# Design review: a minibinder against a DUF177 domain-containing protein

The starting design was a 63-residue minibinder that lay with its helix and strands against a DUF177 domain-containing protein from Chlamydiia, at a site made largely of loops. Nothing here was measured; every structure and outcome is a computed prediction.

Target sequence: MSRSGWFWQTLASLGKLGLLFYWIKINSLSRILRMNEAFKIYVEQLRDGHAEAIVEKLGPEFLDIHEKELSFVDPVVVEGEAYLAENDLVLHFDIQTFATLPCVICNEAVKTPIKLENFYHTVPAEEIKSGIYNFQEMLRENILLTAPFFAECNNGQCPHRGELNKFFRDSDSPDGNSEDEGYRPFAHL

Starting binder sequence: GLIIIIVLNKRGRVLDIEYIDVPISREVVTELKHELRSRYPNFWLDIERTKDGDIVIILVEKQ

Here is the predicted structure of the unmutated complex.
């Protein structure tokens, strides 16, 4: 029995659930391959002087986060263009996603917007030896650099913030008034 | 950078102040937060960042 015959006999011996699992595995691999293509810029296609539009909605899996609290569960949206300028590849992107962090006070999950607007990244074309630039790692690094160290729910007004503020007076306020919503005793240092 | 830890009891008395001079990163702040929550389980915790980039961690005993 040839190797090609083995493949067809294996498929024929699977039940309906077995075929479903096999089909799911094939479709998962195909999705991974399609997402990998989304990060690629083909430099030779830009040499006629036009800009290539980049419009991508990427699963957050490429961020590959190994932190205790910071996670990304929302799509990464990239909108912009790529073009050549004097033999440099230029990427000009708007990048948007959300970081998920626990509230520093109450531990509830907080979605914090991550926005990089009018983001520019340049690469000398001579450094792109294959003619293909992959911006995946550049995108990952810049999103991670933008992620906050901590977050607070309710737009910075956690319901429990009063428990932290009740013993602090705003002695550095010009009038000494303590009517501050979300008073932060050390932010002015 | 500098990390300042201030611990208050439920009546507002300062129980402890610690100073730690280490390179500041998200990982360092997260690990320290988890250690402090383990050490002070019945306390509210807050983290602030000063203009100079120093970190202030405030712990207040729960009622």
């Amino acid at each position: 029995m040839s190797r090609s015959g083995w493949f067809w006999q294996t498929l024929a011996s699977l039940g309906k659930l077995g075929l479903l699992f096999y089909w799911i595995k094939i479709n998962s691999l195909s999705r991974i391959l399609r997402m990998n293509e989304a990060f690629k810029i083909y430099v030779e296609q830009l040499r006629d002087g036009h800009a290539e539009a980049i419009v991508e909605k990427l699963g957050p899996e490429f961020l590959d986060i190994h932190e205790k609290e910071l996670s990304f569960v929302d799509p990464v949206v990239v909108e912009g263009e790529a073009y050549l300028a004097e033999n440099d590849l230029v990427l000009h992107f708007d990048i948007q996603t959300f970081a998920t962090l626990p509230c520093v006070i109450c531990n509830e999950a907080v979605k914090t917007p991550i926005k990089l607007e009018n983001f520019y990244h340049t690469v000398p074309a001579e450094e792109i030896k294959s003619g293909i630039y992959n911006f995946q790692e550049m995108l990952r690094e810049n999103i991670l650099l933008t992620a906050p160290f901590f977050a607070e729910c309710n737009n910075g007004q956690c319901p429990h913030r009063g428990e932290l503020n009740k013993f602090f007076r705003d002695s550095d306020s010009p009038d000494g008034n303590s009517e501050d919503e979300g008073y932060r005793p050390f932010a002015h240092l | 950078g500098l990390i300042i830890i201030i611990v208050l009891n439920k009546r507002g008395r300062v129980l402890d102040i610690e100073y730690i001079d280490v390179p500041i990163s998200r990982e360092v702040v997260t690990e320290l937060k988890h250690e402090l929550r383990s050490r002070y389980p019945n306390f509210w915790l807050d983290i602030e960042r000063t203009k100079d980039g120093d970190i202030v961690i405030i712990l207040v005993e729960k009622q």

The binder's helix made mostly polar contacts, with R26, E31 and K33 forming salt bridges to the target's E67, K68 and E69, respectively. Its third strand ran from W44, against the target's helix around L164, past I47 on the target's V104 and F150, to T50 beside the target's L189. Hydrophobic side chains on its first and fourth strands met the target's F167, F168 and F186.

Each candidate was made from, and compared with, the best design so far, called the template.

## 1. R26E and W44Y

In this binder, R26E with W44Y was predicted to reduce binding sharply. In the helix, R26 had paired with the target's E67, rested against L70 and F149, and hydrogen-bonded to the backbone of A147. On the third strand, W44 had covered the target's H160, E163 and L164.

The candidate could not be placed reliably on the target. Glutamate may have repelled E67, and tyrosine offers less surface than tryptophan, but the two effects could not be separated. Neither mutation was kept.

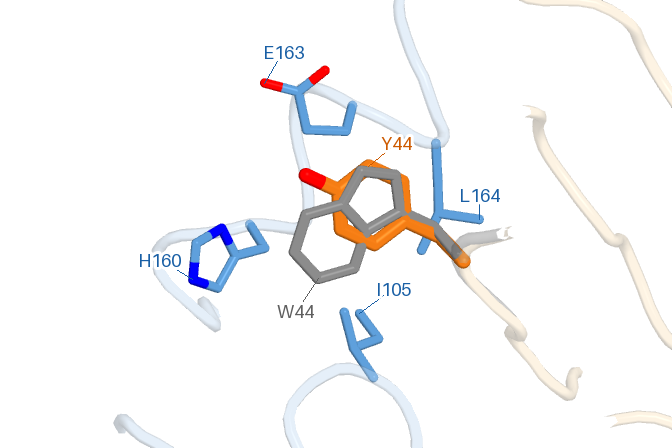
W44Y, laid onto the earlier design's pose, with the old side chain gray, the new one orange, and target residues I105, H160, E163 and L164 blue. In every panel, a dashed line is a polar contact in that particular model; the text counts only contacts that most of the models share.

## 2. K33R and D46V

With K33R and D46V in place, the binder was predicted to fall far short of the template. K33 in the helix had formed a salt bridge with the target's E69. D46 on the third strand had formed another with the target's R161 while lying against I105 and L164.

No dependable pose emerged. Arginine preserves the positive charge, whereas valine has no polar group to offer R161, so D46V was the likelier cause on chemical grounds alone. The template stayed as it was.

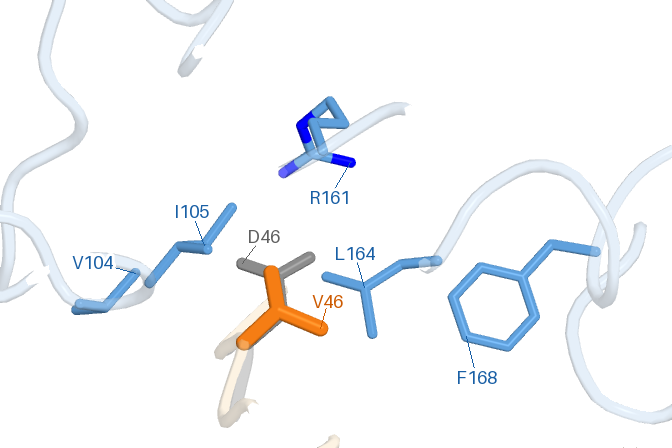
D46V with target residues V104, I105, R161, L164 and F168.

## 3. I6W and W44H

I6W and W44H were assessed together, and the modelled binder underperformed the template. I6 on the first strand had touched the target's F186, and W44 had lain along the target's helix at H160, E163 and L164.

The new binding geometry was uncertain. Tryptophan might have crowded position 6, or the smaller, more polar histidine might have covered that helix poorly. Both mutations were dropped.

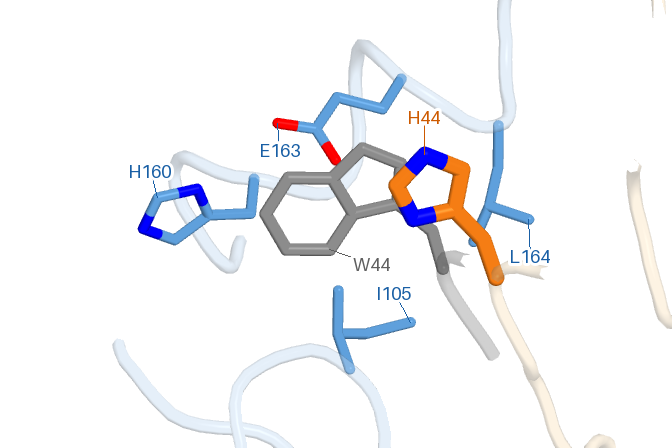
W44H with target residues I105, H160, E163 and L164.

## 4. D46T

With D46T, predicted binding improved. The third-strand aspartate had paired with the target's R161, but it had also sat close to the like-charged E152. Threonine kept the packing against the target's I105 and L164 and replaced the salt bridge with a hydrogen bond to R161. Elsewhere, the binder's L8 gained contact with the target's F167.

Threonine probably suited this mixed patch because it removed the repulsion, while offering a hydroxyl to the arginine and a methyl group to the nonpolar neighbours. This candidate became the template.

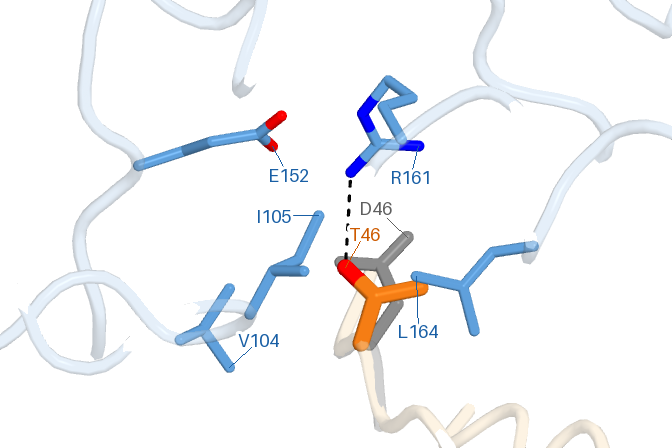
D46T with target residues V104, I105, E152, R161 and L164.

## 5. L8F

In this binder, L8F reduced predicted binding. On the first strand, leucine had reached both F167 and F168 of the target, while phenylalanine met only F168. The rigid, flat ring may have fitted beside these aromatics less well than the branched leucine, despite its greater size. The template kept L8.

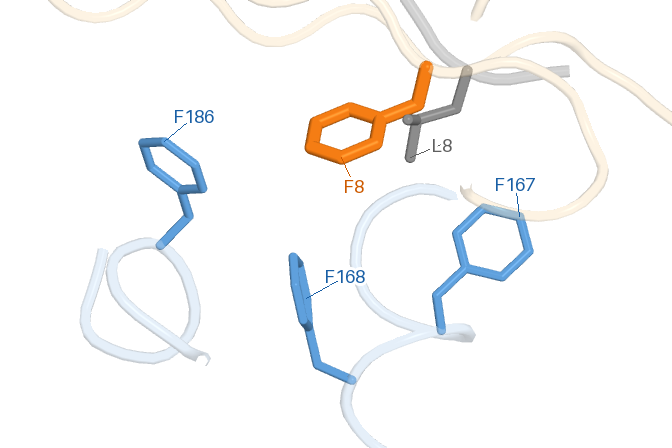
L8F with target residues F167, F168 and F186.

## 6. H34E and T46V

With H34E and T46V in place, the binder was computed to underperform the template by a wide margin. H34 in the helix had leaned on the target's E69 and hydrogen-bonded to it, and T46 had hydrogen-bonded to the target's R161.

Without a trustworthy pose, the cause could only be inferred. Glutamate would put a negative charge beside E69, and valine would keep threonine's shape but lose its hydroxyl. Either or both could have been responsible, and neither was carried forward.

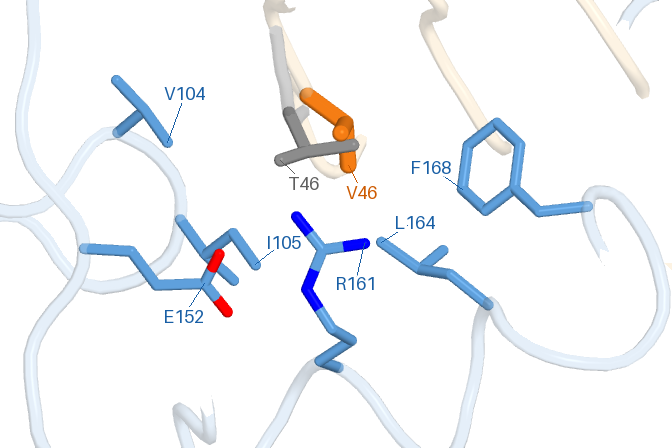
T46V with target residues V104, I105, E152, R161, L164 and F168.

## 7. H34N

When H34N was assessed, the binder was predicted to perform like the template. Asparagine kept the hydrogen bond from the helix to the target's E69 but lost histidine's packing there, while the binder's R26 gained packing against the target's E67. A neutral hydrogen-bonding group therefore seemed sufficient at position 34. The template retained H34.

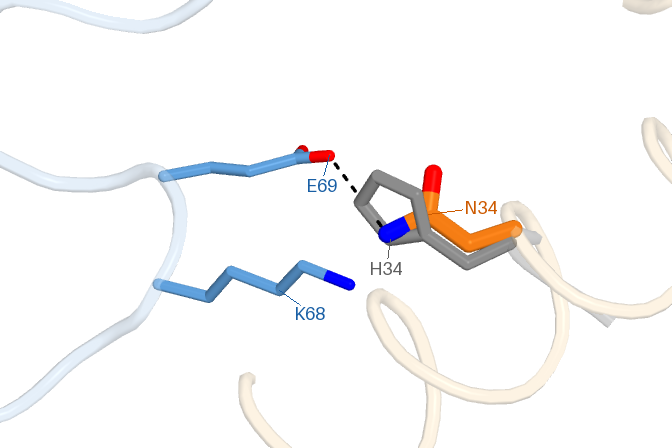
H34N with target residues K68 and E69.

## 8. R49Q

With R49Q, predicted binding held steady. Arginine on the third strand had rested on the target's F149, and glutamine rested on the adjacent F150 instead. The arginine had made no salt bridge to the target, which may explain why its charge was dispensable. The mutation was not adopted.

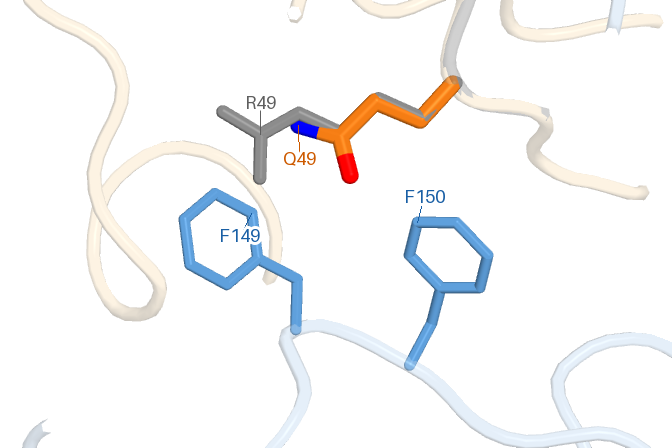
R49Q with target residues F149 and F150.

## 9. R37I

In this binder, R37I lowered computed binding. R37 had reached from the helix to hydrogen-bond with the target's N107 and the backbone of V104. Isoleucine made no lasting contact with the target, although the binder's K33 gained packing against the target's E69. The loss probably reflected a side chain too short to span the gap and unable to donate hydrogen bonds. R37 stayed.

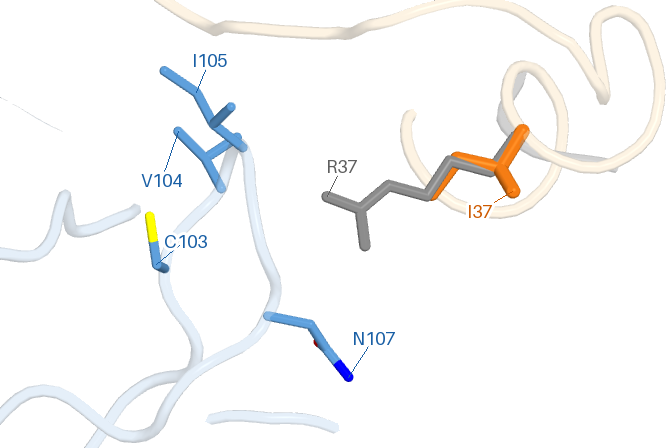
R37I with target residues C103, V104, I105 and N107.

## 10. L8F and R49Q

With L8F and R49Q in place, the binder was predicted to underperform the template. Each mutation repeated its earlier behaviour: F8 touched the target's F168 but not F167, and Q49 lay on the target's F150 rather than F149. Since R49Q alone had been neutral and L8F alone unfavorable, L8F most likely accounted for the decline. The template was unchanged.

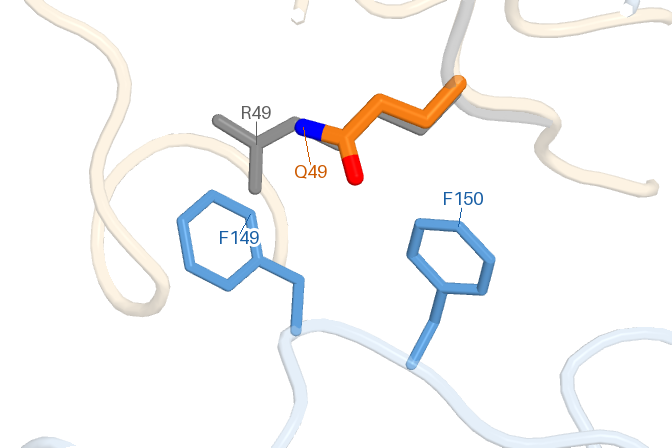
R49Q beside target residues F149 and F150.

## 11. V60L

V60L was assessed, and the modelled binder fell far below the template. Valine on the fourth strand had nestled against the target's L164 and F167, whereas the leucine variant had no reliable placement. Leucine is also hydrophobic, but it reaches farther and favors strands less, so it may have overfilled a snug site or unsettled the strand. V60 was retained.

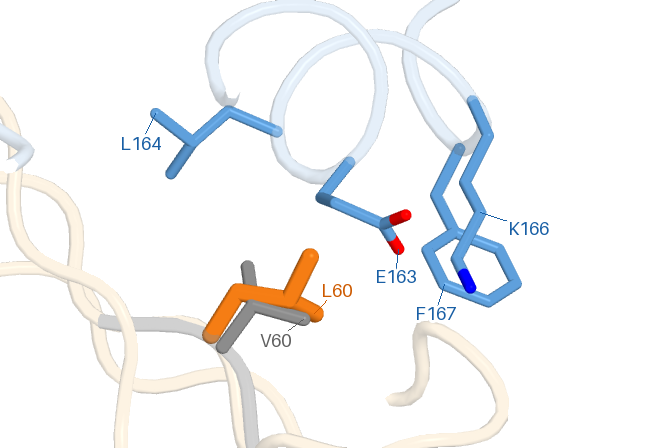
V60L with target residues E163, L164, K166 and F167.

## 12. V14I and E27P

With V14I and E27P, computed binding stayed about the same. Neither position 14, in a binder loop, nor position 27, in the helix, made persistent contact with the target before or after. Proline often disrupts helices, but it may have been tolerated because it lay near the start of this one. Neither mutation was kept.

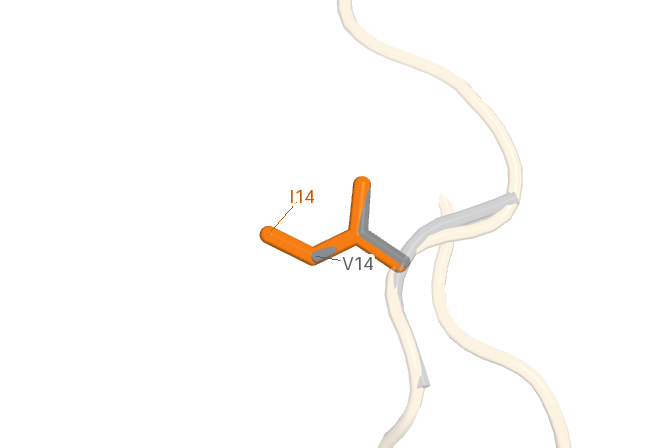
V14I, with no target residue close enough to be drawn.

## 13. W44I

In this binder, W44I was predicted to reduce binding greatly. In the template, the third-strand tryptophan had spread across the target's I105, H160, E163 and L164. With isoleucine, no convincing complex formed in the prediction.

This single mutation suggested that hydrophobicity was not enough and that the broad indole ring mattered. The losses with tyrosine and histidine agreed with that reading, although each had come with a second mutation. W44 remained.

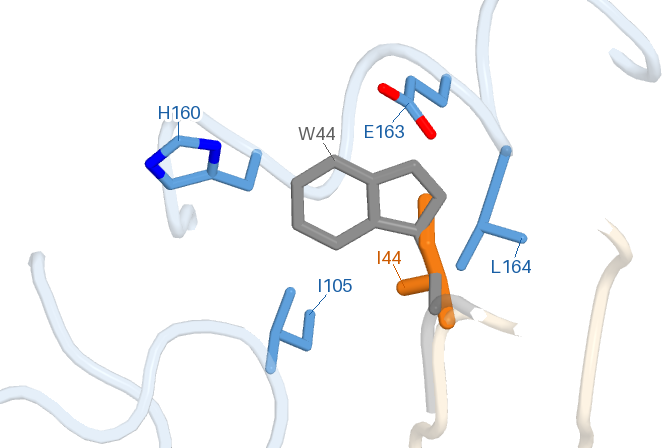
W44I with target residues I105, H160, E163 and L164.

## 14. L8F and I17E

With L8F and I17E in place, the binder was predicted to outperform the template. F8 again kept the target's F168 and lost F167. Position 17, on the second strand, had no stable contact with the target as either isoleucine or glutamate.

The contacts did not explain the gain. L8F alone had been unfavorable on the same template, so adding I17E evidently made the difference, perhaps through the binder's fold or overall charge. I17E was never tried alone, which left open whether it needed F8. Both mutations entered the template.

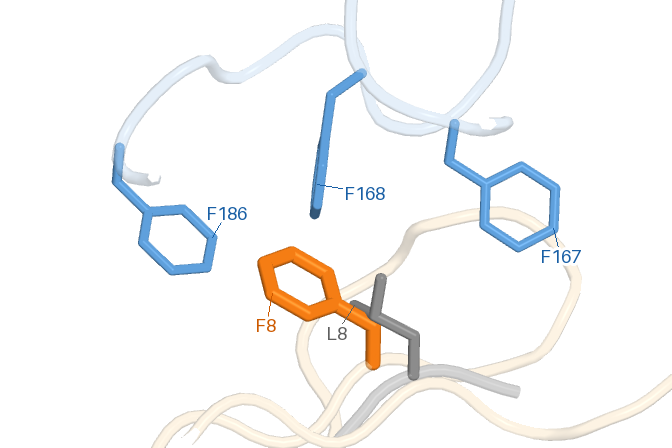
L8F beside target residues F167, F168 and F186.

## 15. D52E

When D52E was assessed, the binder matched the template in predicted binding. The aspartate, in a binder loop, had made no sustained contact, and the longer glutamate only grazed the target's L189. Such a marginal contact, with the charge unchanged, apparently added little. The template kept D52.

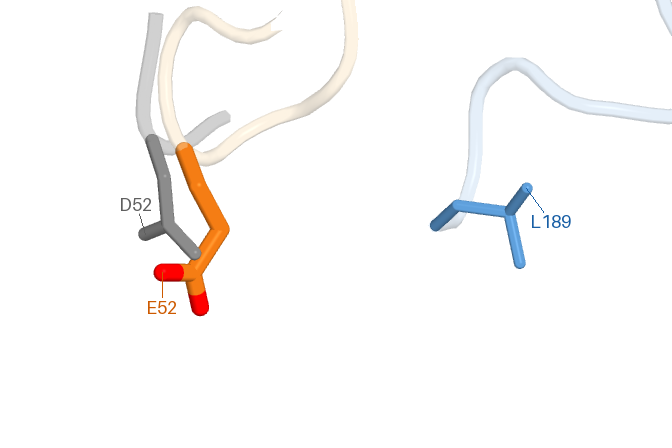
D52E with target residue L189.

## The resulting design

The best design overall was candidate 14, which carried L8F, I17E and D46T. It was predicted to bind far better than the starting design, and its interface was modelled with confidence.

Final binder sequence: GLIIIIVFNKRGRVLDEEYIDVPISREVVTELKHELRSRYPNFWLTIERTKDGDIVIILVEKQ

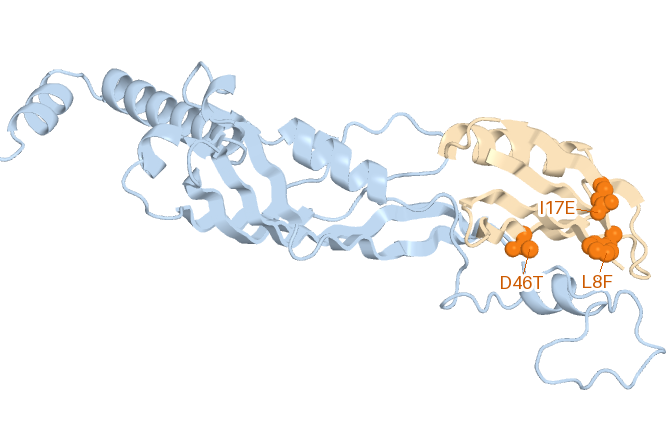
The whole final complex, with the target pale blue, the binder pale orange, and the side chains changed by L8F, I17E and D46T as orange spheres.

## What this target wants from a binder

The predictions favored a closely fitted hydrophobic face, with tryptophan at binder position 44 and compact valine at 60 against the target's helix around L164. At 46 they favored threonine, which could pack and hydrogen-bond to the target's R161 without bringing a negative charge near E152. The binder's I24, V29, I47 and I58 also covered target phenylalanines, but were never varied.

Along the binder's helix, the favored designs kept R26, E31 and K33 opposite complementary charges, a hydrogen-bonding histidine or asparagine at 34, and a long donor, arginine, at 37. Position 49 accepted arginine or glutamine, and the changes at 14, 27 and 52 mattered little. Phenylalanine at 8 was favored only alongside glutamate at 17.

The predictions argued most directly against isoleucine at 44 or 37 and leucine at 60. On weaker evidence from paired mutations, they also argued against smaller rings at 44, tryptophan at 6, valine at 46, and acidic side chains at 26 or 34, facing the target's E67 and E69.